# A nanobody at the surface of a DprA winged helix domain

The starting design is a nanobody that lies against the DprA winged helix domain-containing protein from Syntrophus, using its framework and all three complementarity-determining regions (CDRs). Every structure and effect described here comes from a computational prediction, not a measurement.

Target sequence: MKSVNPDGSVTARARSLLYLLDKPLTPEEISQQLGQPLFHVKNSLHEMVLCRIIDQKGECFVITEHGKEKR

Starting design: QVQLVESGGGLVQAGGSLRLSCAASGFTVSDANFAWFRRAPGKEREFVAAILWRGGTIFYTDSVKGRFTISRDHAKNTVSLQMNSLRPEDTAVYYCAAHVLRRRGGDGPRYWGQGTRVTVSA

In silico complex, binder last:
């Protein structure tokens, strides 16, 4: 499952995840709220961290200013 | 022209070690976030490890913690993945990925290497 396209835009699935991040959330919380397998959520989160769309703060993930532009 | 070239894959018995290298050209490794992903036969790509540009923060997926080490070599312009205590479940094609900052605000292109094959026999 891709979260970020080669041109830097986000997929529809990734965008749905980003809209949840109006506050810091753990991968487990995201998985529960999206109804997506935890494995897929974790891969999506790390793809978006690589691309500077989100940051990891401890066990939680937060959207960056760059990430807000991608929603 | 930006290029990422992975090397160091091969066949190894369980319990063995391999060191993967990702050689970057067209940009300096200090200007990018890097990650290793892997794709096992018939499975989706999964995150393995990352080393971030700012602060050099490092992340690992749980199944490799304590066994794999990601590092950056500025002199050689490479990122490496030292893989110890290998298991058959680590069998995959390993891909290096980089996000290179070209503009303020975090925008920039993401690149993938072609991958290097790792096979761990029982």
């Amino acid at each position: 499952m891709k979260s970020v396209n080669p041109d830097g835009s986000v997929t529809a699935r990734a965008r749905s995840l980003l809209y949840l991040l109006d506050k810091p959330l753990t991968p487990e919380e995201i998985s529960q709220q999206l109804g997506q397998p935890l494995f897929h959520v974790k891969n999506s989160l790390h793809e978006m961290v690589l691309c500077r769309i989100i940051d990891q703060k401890g066990e939680c993930f937060v959207i960056t200013e760059h990430g807000k532009e991608k929603r | 022209q930006v290029q990422l070239v992975e090397s160091g894959g091969g066949l190894v018995q369980a319990g063995g070690s391999l060191r993967l290298s990702c050689a970057a050209s067209g940009f300096t490794v200090s200007d990018a976030n890097f990650a290793w992903f892997r794709r096992a036969p018939g499975k989706e790509r999964e995150f393995v490890a990352a080393i971030l540009w700012r602060g050099g923060t490092i992340f690992y997926t749980d199944s490799v913690k304590g066994r794999f080490t990601i590092s950056r070599d500025h002199a050689k312009n490479t990122v490496s993945l030292q893989m110890n205590s290998l298991r058959p479940e680590d069998t995959a094609v390993y891909y290096c990925a980089a996000h290179v900052l070209r503009r303020r605000g975090g925008d920039g292109p993401r690149y993938w290497g072609q991958g290097t094959r790792v096979t761990v026999s029982a």

Numbering runs sequentially along each chain and follows no antibody scheme. The binder's framework meets the target helix around N43, H46 and E47, while CDR1 and CDR2 cover target L50 and V49. CDR3 reaches across target C51 and R52 to a second helix bearing H66 and K70. Each design is compared with the parent sequence, the best one up to that point.

## 1. D to S at position 107

In CDR3, D107 rests against target H66 and forms a salt bridge with K70. With serine here, the binder is predicted to bind less avidly. S107 only grazes target G8 and K70, so the lost charge pair is the likely cost, although some framework packing also disappears. The parent sequence keeps D107.

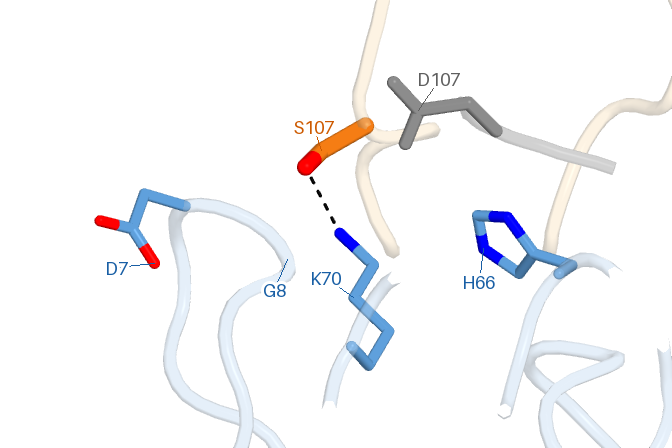
D to S at position 107, with the old side chain in gray, the new one in orange, and target D7, G8, H66 and K70 in blue. These views use one predicted model apiece and draw its polar contacts as dashes; the text goes by what most predictions agree on, which may be fewer bonds.

## 2. G to S at position 105

The backbone of G105, in CDR3, hydrogen-bonds to target H66. If serine is introduced, the target is expected to find the binder a tighter partner. S105 loses that bond and merely brushes target H66 and E69, so the contacts do not explain the gain. Serine may restrain a flexible loop. The mutation is carried forward.

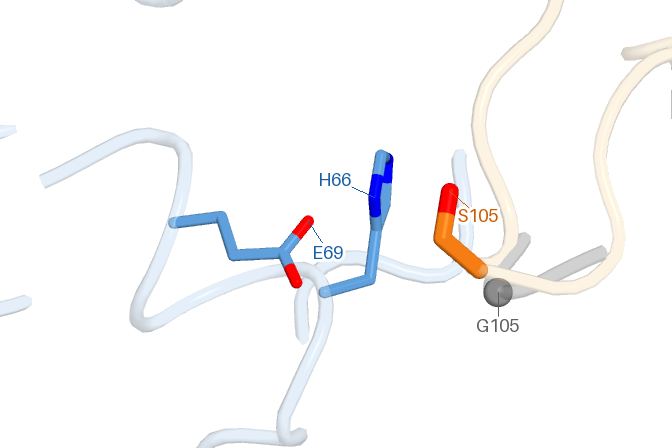
G to S at position 105, beside target H66 and E69.

## 3. F to T at position 34

F34, in CDR1, makes only glancing contact with target L50. Threonine leaves the binder's modelled hold tighter. T34 is just as peripheral, but its neighbour N33 gains a hydrogen bond to the backbone of target V49. Binder E44 also engages target M1, while binder R45 loses its bond to target N43. The benefit is probably indirect, through a resettling of CDR1. T34 joins the parent sequence.

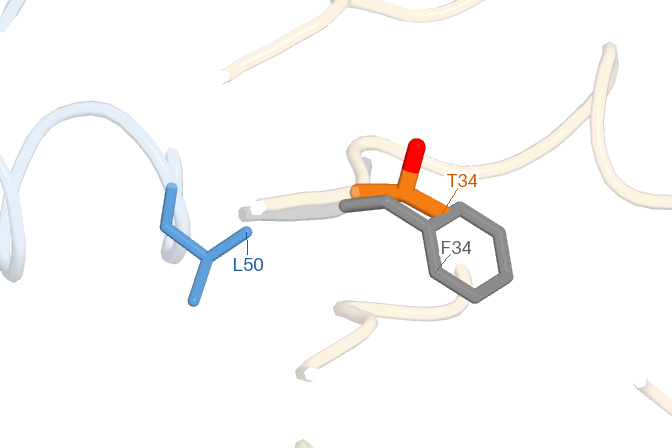
F to T at position 34, near target L50.

## 4. H to A at position 99

H99, in CDR3, lies against target L50, C51 and R52, and hydrogen-bonds to R52 through both backbone and side chain. The alanine mutation is computed to reduce affinity greatly. A99 retains only the L50 contact, presumably because a methyl group can neither fill the ring's space nor replace its polar bonding. H99 stays.

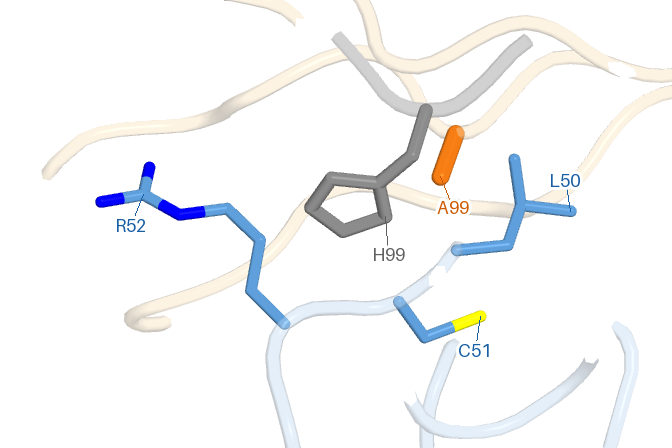
H to A at position 99, with target L50, C51 and R52.

## 5. G to S at position 106

G106, in CDR3, skims target C51, R52 and H66. With serine, the binder is predicted to bind far less avidly. S106 presses against target H66 and binder F37 gains contact with target L50, neither of which accounts for the loss. The loop may need a backbone conformation that glycine adopts most easily. The mutation is dropped.

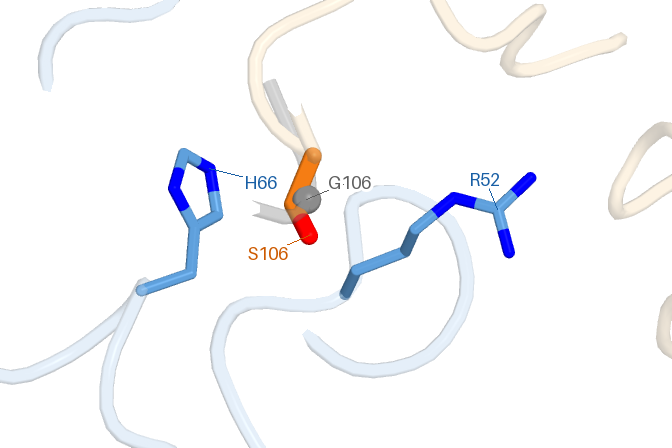
G to S at position 106, with target R52 and H66.

## 6. W to D at position 53

W53, in CDR2, leans on target R52. If aspartate takes its place, the target is expected to find the binder an essentially unchanged partner. D53 forms a salt bridge with the same arginine, suggesting that charge pairing can stand in for aromatic packing here. The parent sequence retains W53.

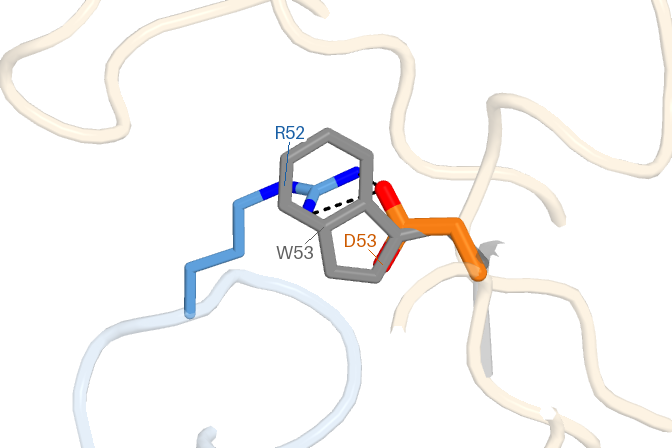
W to D at position 53, beside target R52.

## 7. S to R at position 105

S105 sits at the fringe of target H66 and E69. Arginine leaves the predicted hold much looser. R105 makes a salt bridge with target E69, but binder D107 loses its own with target K70, and binder W53 parts from target R52. The long side chain seems to win its charge pair by disturbing established contacts. Serine remains.

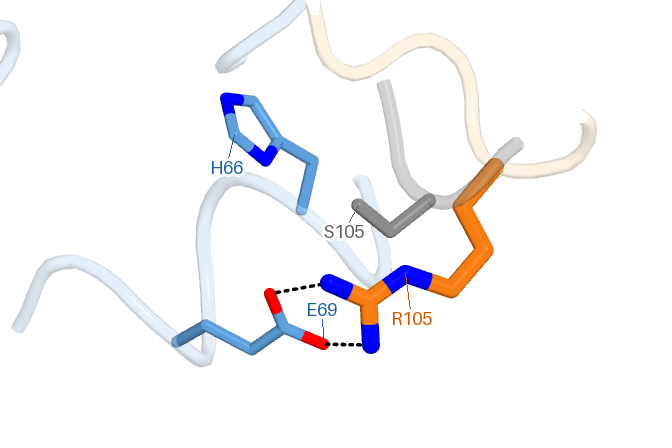
S to R at position 105, with target H66 and E69.

## 8. R to Q at position 110

R110, in CDR3, forms a salt bridge with target E47, hydrogen-bonds to the backbone of V4 and lies along V4, L50 and C51. Glutamine is a strongly affinity-reducing change in the prediction. Q110 keeps only the C51 contact, probably because it lacks both the reach and the charge of arginine. The parent sequence is unchanged.

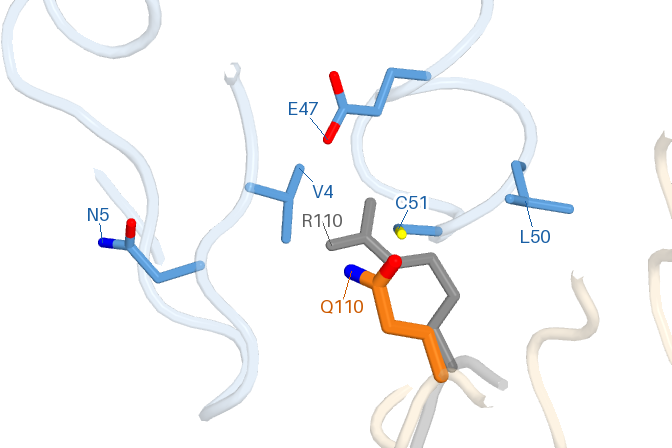
R to Q at position 110, among target V4, N5, E47, L50 and C51.

## 9. A to S at position 32

A32, in CDR1, scarcely reaches target R52. With serine, the binder is expected to bind less avidly. S32 is equally marginal, but packing is lost between binder W53 and target R52, and between binder R110 and target V4. The added hydroxyl may shift how the loops sit. A32 is kept.

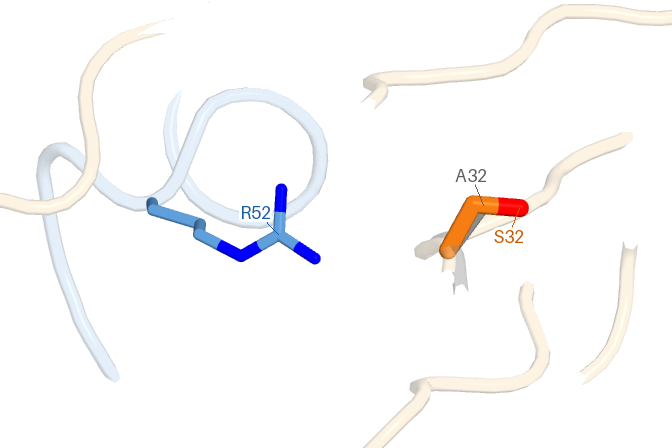
A to S at position 32, near target R52.

## 10. L to I at position 52

Binder L52, in CDR2, makes a hydrophobic contact with target V49. If isoleucine replaces it, the target is predicted to find the binder a much looser partner. I52 still meets V49, so the contacts offer no explanation. Branching at the beta carbon, next to the backbone, may fit this site poorly. Leucine stays.

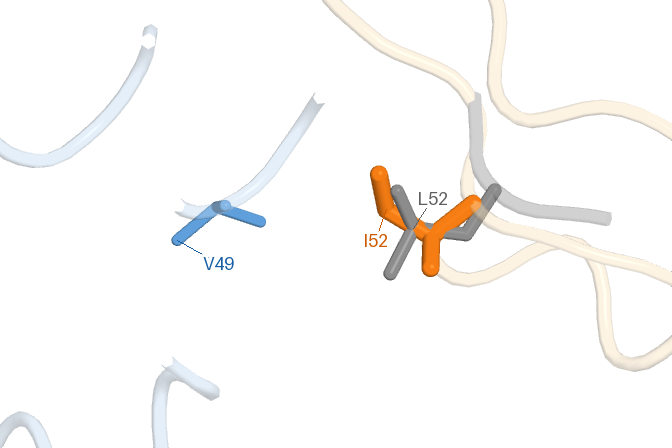
L to I at position 52, beside target V49.

## 11. L to T at position 52

The same leucine, resting on target V49, now becomes threonine. This leaves the modelled hold far looser. T52 makes no lasting contact with the target. Threonine is shorter and more polar than leucine and shares isoleucine's beta branch, which suggests that both shape and hydrophobic reach matter. L52 is retained.

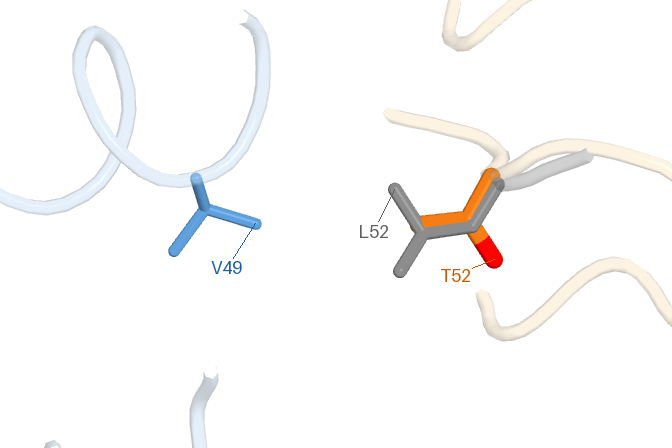
L to T at position 52, with target V49.

## 12. R to Y at position 110

Binder R110 spans target V4, E47, L50 and C51. Tyrosine is computed to lower affinity sharply. Y110 touches all of these residues and hydrogen-bonds to E47, but the salt bridge and the bond to the V4 backbone are gone, as is binder W53's packing on target R52. As with glutamine, a neutral side chain apparently cannot replace arginine's polar interactions. R110 stays.

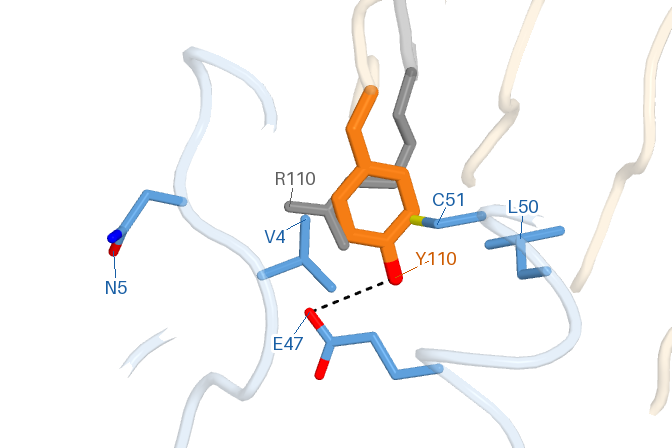
R to Y at position 110, among target V4, N5, E47, L50 and C51.

## 13. F to N at position 59

F59, in CDR2, lies against Q56 on a target strand. With asparagine, the binder is predicted to bind about as before. N59 only brushes target H46 and Q56, and binder W53 and R110 lose some packing, so the aromatic ring seems to contribute little. The mutation is not adopted.

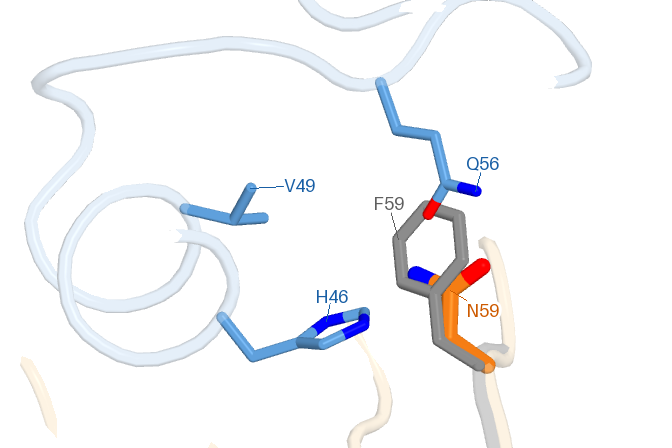
F to N at position 59, with target H46, V49 and Q56.

## 14. S to Y at position 105

S105, lightly touching target H66 and E69, becomes tyrosine. The target is expected to find this design a far looser partner. The complex cannot be modelled with confidence, so no new contacts can be assigned. Taken with arginine, the result suggests that this part of CDR3 tolerates little bulk. S105 is kept.

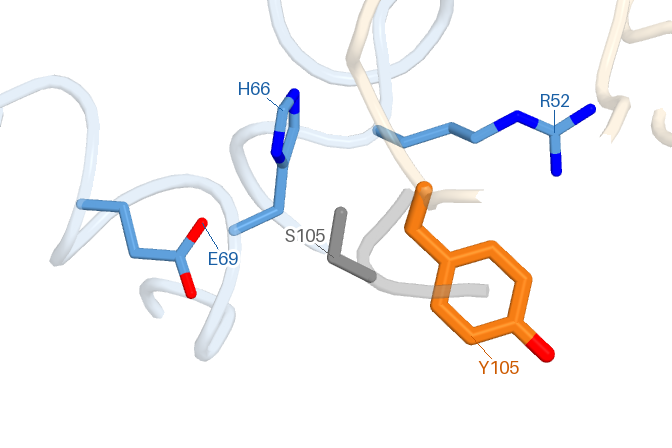
S to Y at position 105, laid onto the parent's pose beside target R52, H66 and E69.

## 15. F to M at position 59

The packing of binder F59 is confined to target Q56. Methionine leaves the predicted hold tighter. M59 keeps that contact and also reaches H46 and V49 on the target helix. Its flexible, nonpolar chain probably follows this surface better than a rigid ring or a short amide does. M59 enters the parent sequence.

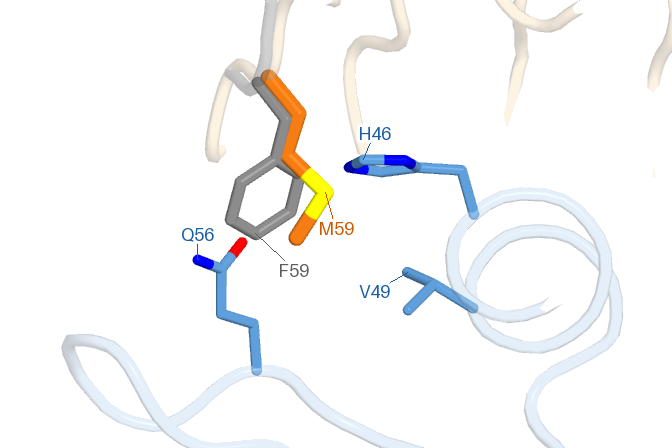
F to M at position 59, with target H46, V49 and Q56.

## 16. G to S at position 106, alongside M59

In the updated parent sequence, G106 still just grazes target C51, R52 and H66. Serine again brings a large loss of computed affinity. S106 settles against target H66 as before, and the repeated result supports a conformational need for glycine. G106 stays.

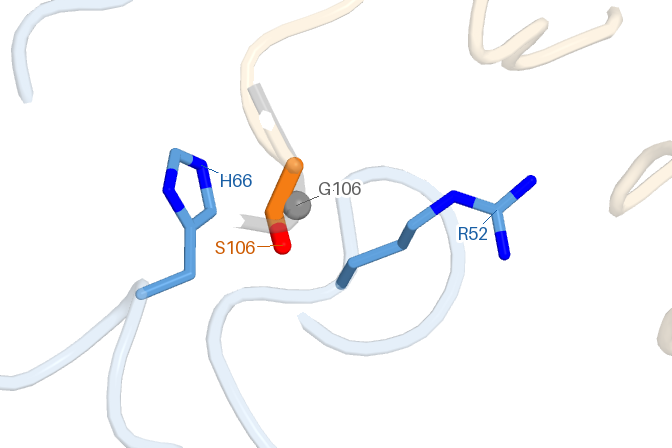
G to S at position 106, beside target R52 and H66.

## What the target asks of a binder

The best design is design 15, which combines F to T at position 34, F to M at position 59 and G to S at position 105. It is predicted to bind far better than the start, and its interface is modelled with confidence.

Final design: QVQLVESGGGLVQAGGSLRLSCAASGFTVSDANTAWFRRAPGKEREFVAAILWRGGTIMYTDSVKGRFTISRDHAKNTVSLQMNSLRPEDTAVYYCAAHVLRRRSGDGPRYWGQGTRVTVSA

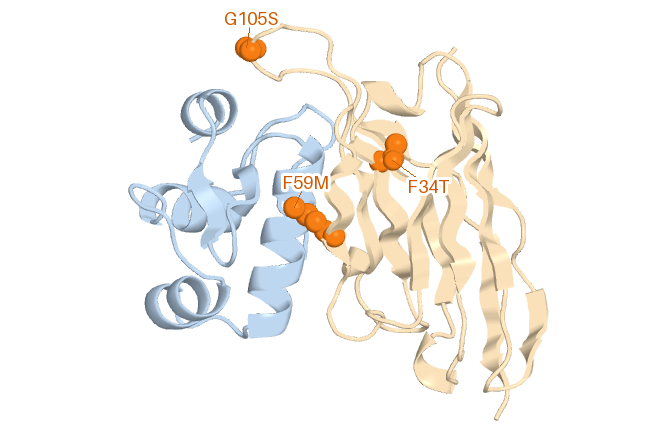
The whole final complex, with the target in pale blue, the binder in pale orange and the side chains that differ from the start as orange spheres.

The predictions favor a binder built around the target stretch from E47 to R52. Histidine at binder position 99 supplies packing and hydrogen bonds to target R52, arginine at 110 pairs with target E47, and leucine at 52 covers target V49. On the flanks, they favor aspartate at 107 opposite target K70, and a flexible methionine at 59 between target H46, V49 and Q56. The final framework also contributes contacts, including binder F47 against target H46 and binder D62 paired with target K42, but these positions are untested.

Residues that hardly meet the target matter too: the predictions prefer alanine at binder position 32, threonine at 34, serine at 105 and glycine at 106. They accept either tryptophan or aspartate at 53, facing target R52. They disfavor beta-branched residues at 52, truncation at 99, bulk at 105, even a serine side chain at 106, and loss of charge at 107 or 110.